Side-chain changes in a minibinder for a Methanosarcinaceae protein adenylyltransferase

The target was a protein adenylyltransferase from Methanosarcinaceae, or possibly one domain of it.

Target sequence: MENADRHKELFEKISLFLQKEGATKVAVFGSYARGEEKPESDIDILVEFSETKGLLTLVRIERELSELLRLKVDLLTEESISPYLIDGIKREAKVIST

Starting minibinder sequence: MIDEMLRLLDRLTAREALEVLREIDPDRAAYVDAIERSGGGLKAAQERLRDAFLAYFAEHGDEESIERFADLVEEVLAERRARRR

All structures and binding outcomes described here were predicted by computation, with no measured affinities behind them.

The first variant changed the binder's Asp10 to glutamate (Asp10Glu), and predicted affinity decreased sharply. Asp10, in the binder's first helix, had rested against the target's Gly54 and Leu56 and formed hydrogen bonds with the backbone of Leu55, Leu56 and Thr57, as well as with the Thr57 side chain. A carboxylate is well suited to capping the exposed amides at the start of a helix, and glutamate's extra methylene may have made that geometry harder to reach in this setting. The variant had no reliable bound structure in which to check this. The starting design remained the reference, the best design so far, on which each new variant was built and against which it was judged.

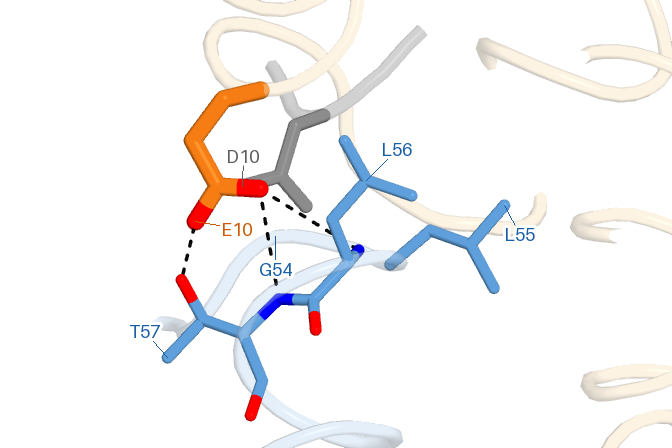
Asp10Glu is shown near target Gly54, Leu55, Leu56 and Thr57, with the old side chain in gray, the new one in orange and the target's residues in blue. Dashes in these pictures mark polar contacts in a single prediction; the text counts only contacts that most of the models share.

The combination Leu9Phe + Ala14Lys + Leu42Trp was strongly disfavored by the calculation. In the reference, binder Leu9 lay against target Leu56, Ala14 in the second helix only grazed target Leu55, and Leu42 in the fourth helix met target Ser80 through packing and a backbone hydrogen bond. Every replacement was larger than the original, so crowding was a plausible cause. No dependable pose emerged, however, and the loss could not be assigned to any one change. All were discarded.

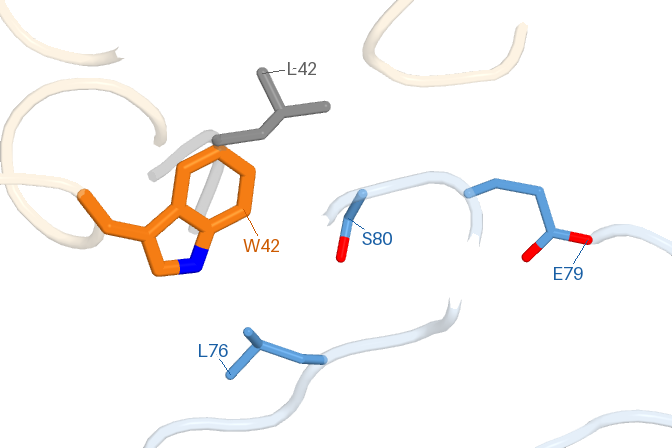
Leu42Trp is shown near target Leu76, Glu79 and Ser80, with the variant laid onto the earlier design's pose.

Lys43Arg, in the binder's fourth helix, was predicted to strengthen binding. The lysine had formed salt bridges with target Glu62 and Asp74 and packed along Asp74, Leu75 and Leu76. Arginine instead lay against Glu62 and Asp74, hydrogen bonded to the backbone of target Val73, and used its own backbone to bond with Asp74. Nearby, binder Leu42 gave up its hydrogen bond to target Ser80 and settled against Leu76, while binder Gln46 lost its packing on target Leu55. Arginine's longer reach and broad hydrogen-bonding group may have suited the exposed edge of the target's strand, even without the salt bridges. This variant became the reference.

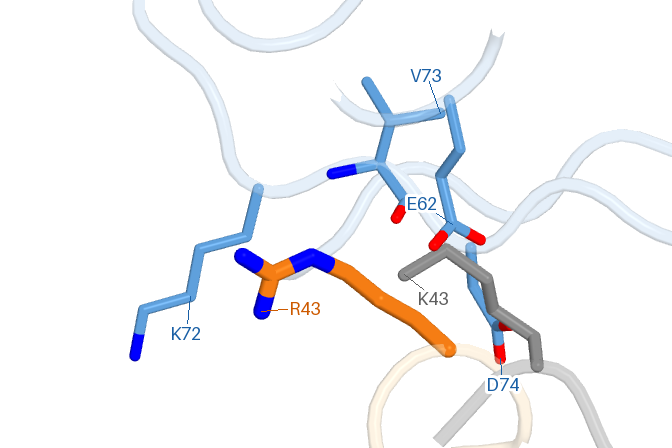
Lys43Arg is shown with target Glu62, Lys72, Val73 and Asp74, with the old binder laid onto the new pose.

With Glu47Arg, one turn further along that helix, predicted affinity was essentially unchanged. The binder's glutamate had sat close to the like charge of target Glu62, and arginine replaced that apparent repulsion with a salt bridge. Binder Arg43 also came to touch target Lys72. Exposed ion pairs often contribute little because water solvates the separate charges well, which may be why better charge matching brought no clear gain. The change was not kept.

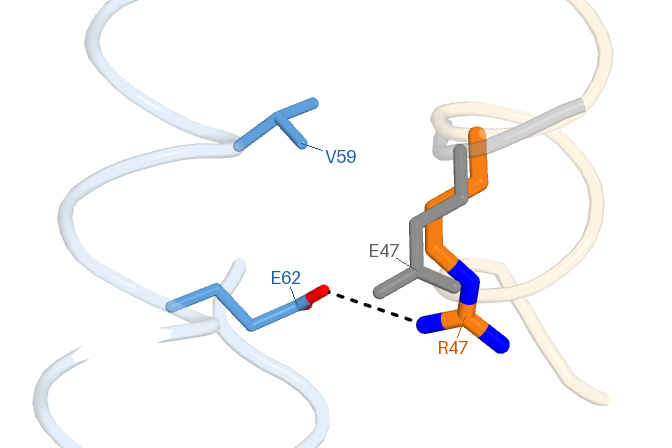
Glu47Arg is shown beside target Val59 and Glu62.

For Asp10Glu + Leu42His + Arg43Glu, the predicted effect was about neutral. This time binder Glu10 kept its hydrogen bonds to target Leu56 and Thr57, although the bond to the Leu55 backbone disappeared, as did the contacts of binder Leu9 and Leu12 with Leu55. His42 touched target Asp74 as well as Leu76. Glu43 gave up arginine's hydrogen bonds and lay near the like charge of target Glu62, but found a salt bridge with Lys72. Binder Glu36 also gained a hydrogen bond to target Ser82. Gains may have offset losses, and the cost of glutamate at position 10 evidently depended on its context. The reference stayed as it was.

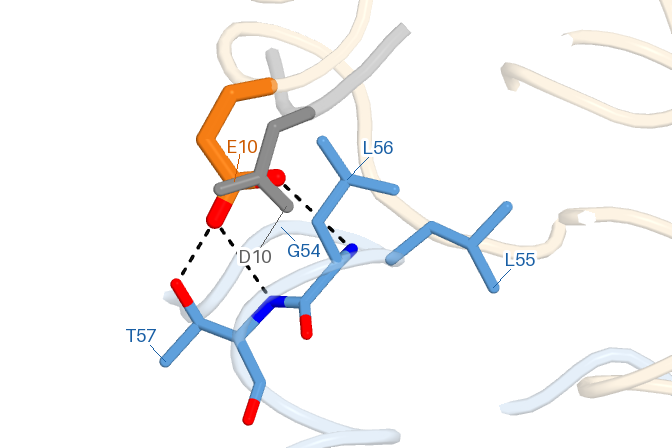
Asp10Glu is shown in this combined variant with target Gly54, Leu55, Leu56 and Thr57.

Arg15Met + Gln46Lys + Glu47Arg was predicted to stabilize the complex. In the binder's second helix, Met15 traded arginine's hydrogen bond to the backbone of target Glu79 for packing against Ser80 and Ile81. In the fourth helix, Lys46 preserved glutamine's hydrogen bond to the backbone of target Leu75, while adding packing against Leu58 and salt bridges with Glu62 and Asp74. Arg47 made no persistent contact, though the glutamate near target Glu62 was gone, and binder Arg43 now lay near the like charge of target Lys72. Lysine seemed well matched to its site, with a hydrocarbon stem for the leucine and a charged tip for the acids, but its share of the gain was not isolated. All three changes passed into the new reference.

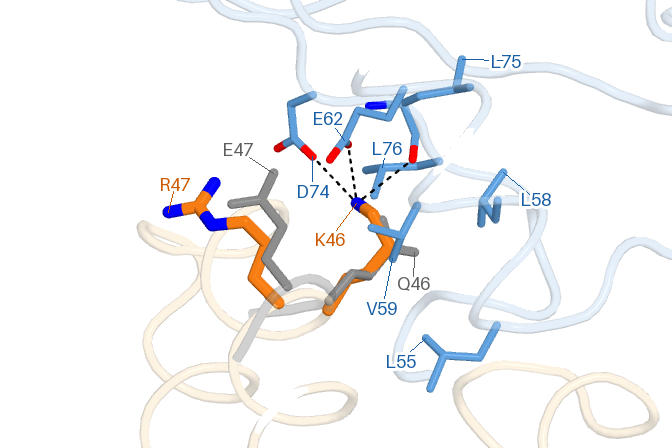
Gln46Lys and Glu47Arg are shown with target Leu55, Leu58, Val59, Glu62, Asp74, Leu75 and Leu76.

Ala14Val was neither favored nor disfavored by the calculation. Alanine at this position in the binder's second helix now rested on target Ser80, and valine did the same. The site appeared to have room for a small branched side chain, but the added methyl groups found no new partner. Alanine was retained.

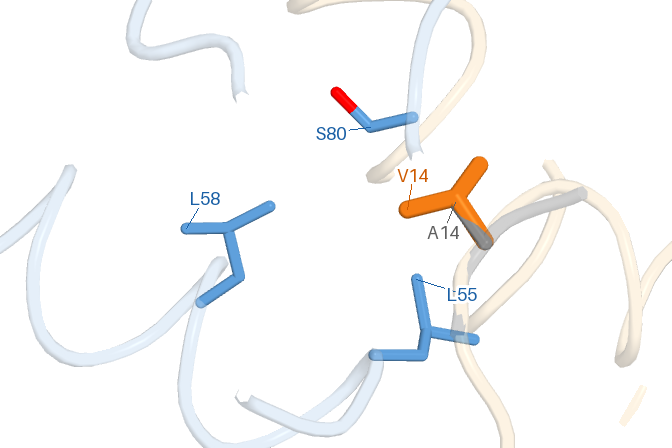
Ala14Val is shown near target Leu55, Leu58 and Ser80.

Lys46Ile produced a large decrease in predicted affinity. Isoleucine packed against target Leu55, Leu58 and Val59, a seemingly good nonpolar match, but it could not reproduce lysine's salt bridges to Glu62 and Asp74 or its hydrogen bond to the Leu75 backbone. Binder Arg43 also lost contact with target Glu62. The result suggested that the polar network at the lysine's tip was worth much more than additional hydrophobic contact, and Lys46 stayed.

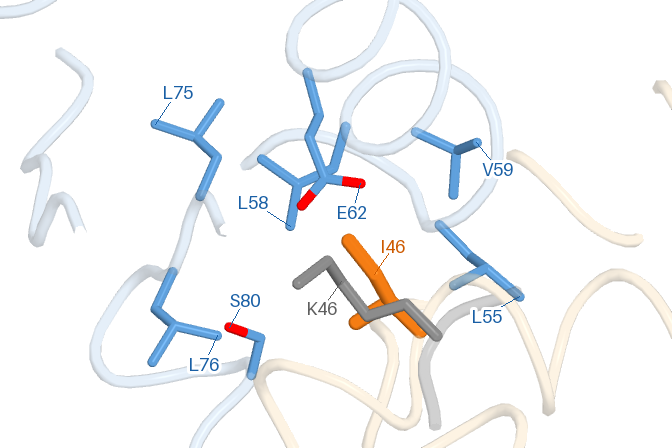
Lys46Ile is shown among target Leu55, Leu58, Val59, Glu62, Leu75, Leu76 and Ser80.

The predicted effect of Ala17His was strongly negative. Ala17, in the binder's second helix, had only brushed target Leu55, and the histidine variant could not be placed on the target with confidence. A residue with little contact may still occupy a tight space. The imidazole ring perhaps crowded Leu55 or disturbed the binder's own helices, although the contacts did not settle the question. The change was dropped.

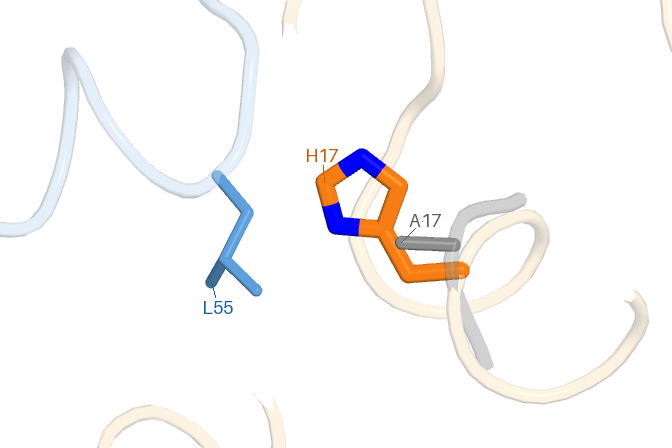
Ala17His is shown next to target Leu55.

Arg50Tyr, in the binder's fourth helix, was predicted to weaken binding. Arginine had lain across target Leu56 and Val59, whereas tyrosine reached only Leu56. Arginine's long, flexible stem can serve as a nonpolar surface while its charge stays in water, and a rigid ring may have followed this part of the target less closely. The reference kept Arg50.

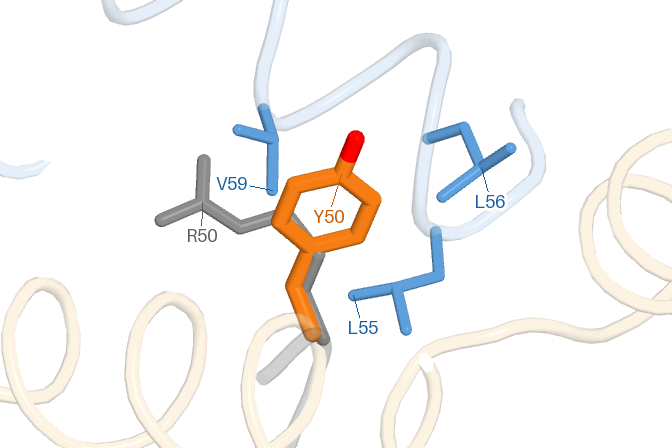
Arg50Tyr is shown with target Leu55, Leu56 and Val59.

Leu9Met was disfavored by the calculation. From the binder's first helix, leucine had touched both Leu55 and Leu56 of the target, while methionine kept only Leu56. The two side chains are similar in size and both nonpolar, so the difference probably lay in shape, with the branched leucine fitting the neighboring target leucines better than a flexible, unbranched chain. Leucine was retained.

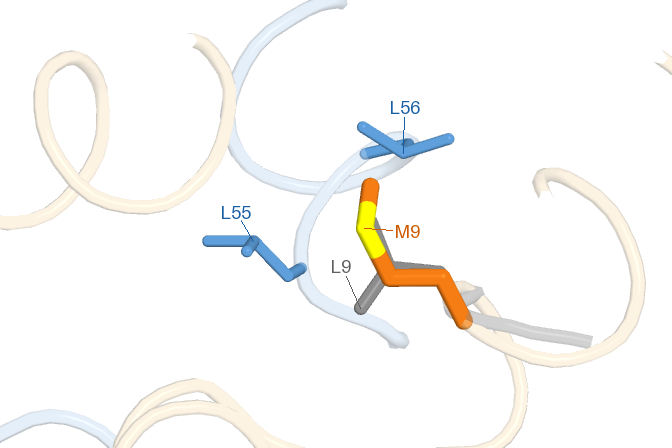
Leu9Met is shown against target Leu55 and Leu56.

Asp10Ser + Thr13Asn + Arg50Leu was predicted to destabilize the complex severely. No trustworthy pose remained to show what became of the hydrogen bonds from binder Asp10 to target residues 55 to 57, the packing of the binder's loop residue Thr13 on target Glu79, or that of Arg50 on target Leu56 and Val59. Serine is short and uncharged and seemed unlikely to replace the carboxylate, but the other changes could also have contributed. None was carried forward.

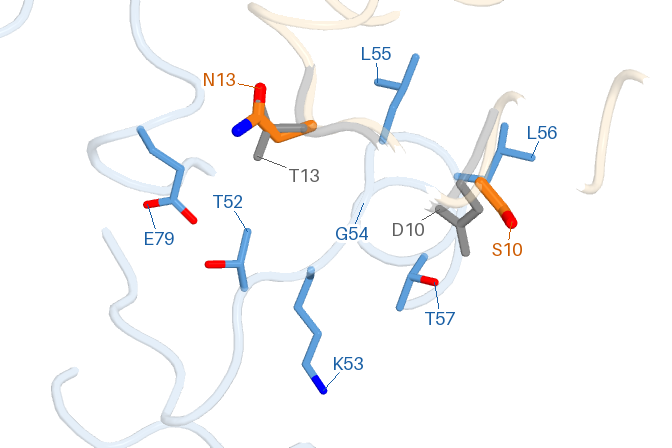
Asp10Ser and Thr13Asn are shown with target Thr52, Lys53, Gly54, Leu55, Leu56, Thr57 and Glu79.

With Leu42Gly, predicted affinity increased. The binder's leucine had packed on target Leu76, and glycine gave up that contact but formed a backbone hydrogen bond to target Asp74. Next door, binder Arg43 regained its hydrogen bond to the backbone of target Val73 and no longer sat close to the charge of Lys72, while binder Arg50 lost touch with target Val59. Removing the side chain may have let this end of the fourth helix seat more snugly against the target's strand. The variant became the reference.

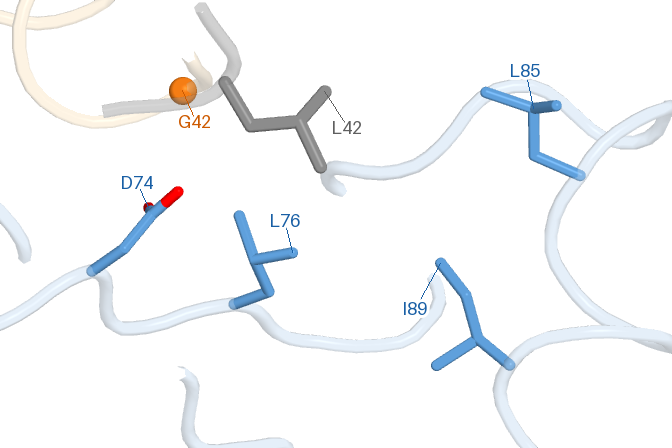
Leu42Gly is shown near target Asp74, Leu76, Leu85 and Ile89.

Leu12Gln was predicted to weaken binding greatly, and it yielded no credible bound structure. Leu12, in the loop between the binder's first two helices, had met the target through a backbone-to-backbone hydrogen bond with Leu55. Glutamine has the same backbone, so that contact alone did not explain the loss. The nonpolar side chain may have held the loop in shape from within the binder. Leu12 was kept.

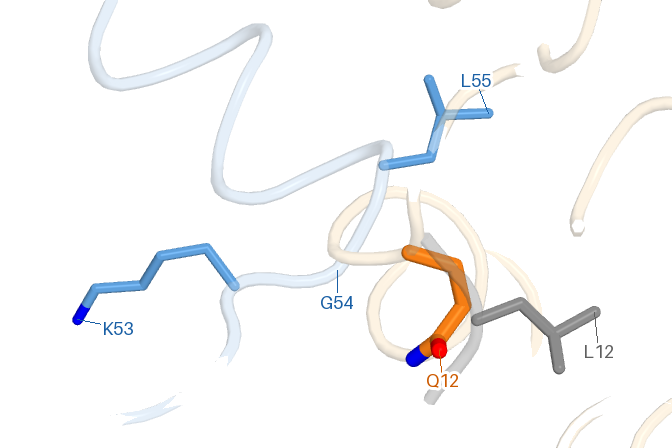
Leu12Gln is shown beside target Lys53, Gly54 and Leu55, with the variant laid onto the earlier design's pose.

For Arg50Ala, the predicted effect was negative. The binder's arginine had packed on target Leu56, whereas alanine scarcely reached Leu55 or Leu56. Binder Arg43 also lost its hydrogen bond to target Val73, and binder Lys46 lost its packing on target Leu55. Together with the tyrosine result, this suggested that position 50 needed both length and flexibility, and that it helped steady the rest of the helix. The reference was unchanged.

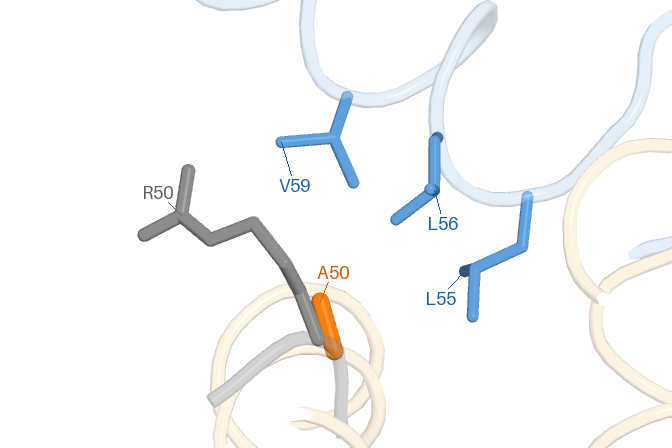
Arg50Ala is shown with target Leu55, Leu56 and Val59.

Arg43Gln lowered predicted affinity. Glutamine reproduced arginine's packing on target Glu62 and Asp74 and its hydrogen bonds with Val73 and Asp74, and binder Arg50 even recovered contact with target Val59. The contacts therefore did not account for the outcome. Loss of positive charge beside the target's acids was a possible cause, although the earlier combination containing Glu43 had been tolerated, so charge was no absolute requirement. Arg43 stayed.

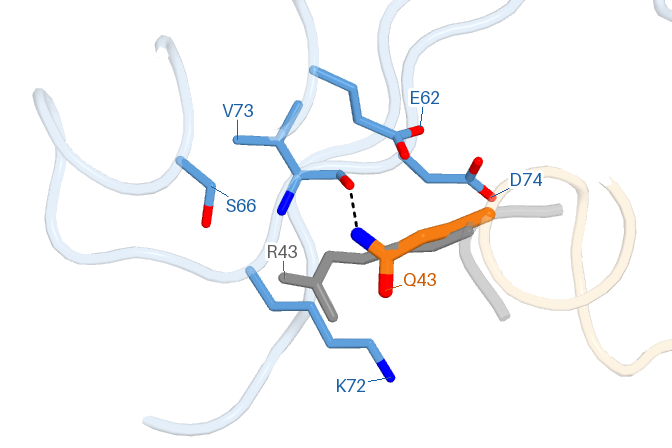
Arg43Gln is shown with target Glu62, Ser66, Lys72, Val73 and Asp74.

Gly61Pro left the predicted stability of the complex about the same. The position lay in a binder loop away from the interface, and neither residue made a lasting contact with the target. Any stiffening of the loop by proline apparently mattered little there, and the change was not adopted.

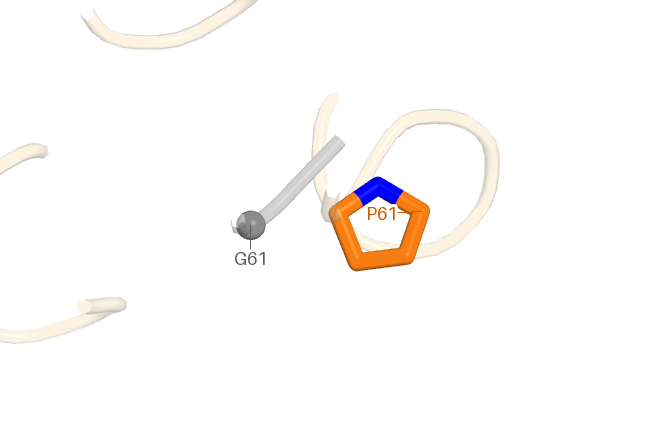
Gly61Pro is shown with no target residue close enough to be drawn.

The best design overall was the reference established by Leu42Gly. It differed from the start by Arg15Met + Leu42Gly + Lys43Arg + Gln46Lys + Glu47Arg and was very strongly favored over it by the calculation, with a confidently predicted interface.

Final minibinder sequence: MIDEMLRLLDRLTAMEALEVLREIDPDRAAYVDAIERSGGGGRAAKRRLRDAFLAYFAEHGDEESIERFADLVEEVLAERRARRR

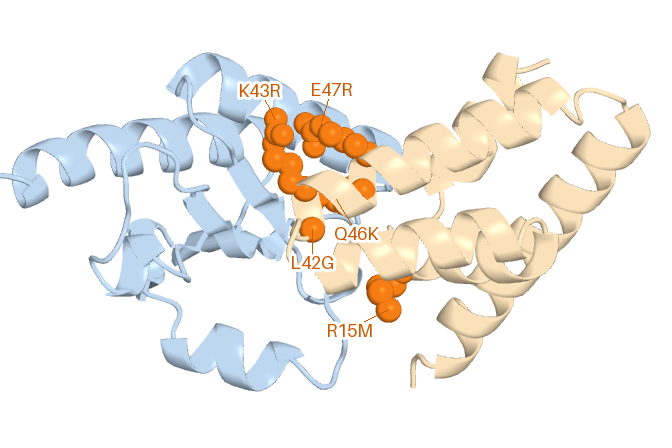
The whole final complex is shown with the target in pale blue, the binder in pale orange and the side chains that differ from the start as orange spheres.

The predictions favored a binder that engaged two adjoining parts of this target. At the start of the target helix bearing Leu55 and Leu56, they favored a short carboxylate, binder Asp10, to cap the backbone, with leucine at position 9 and a long, flexible arginine at 50. Binder Leu6 and Leu49 completed the nonpolar cover, though neither was varied, and Leu12 appeared to support the loop that bonded to target Leu55. Binder Thr13, Ala14 and Met15 added packing on target Glu79 and Ser80.

At the target's acidic Glu62 and Asp74 and the neighboring strand backbone, the predictions favored glycine at binder position 42, arginine at 43 and, most clearly, lysine at 46. Arg47 paired with target Glu62 in the final model but had been neutral when introduced alone. The calculations argued against a purely nonpolar residue at 46, a bulky one at 17, a polar one at 12, methionine at 9, glutamine at 43, and a ring or a very short side chain at 50. Replacing Asp10 was risky, with glutamate tolerated only alongside other changes.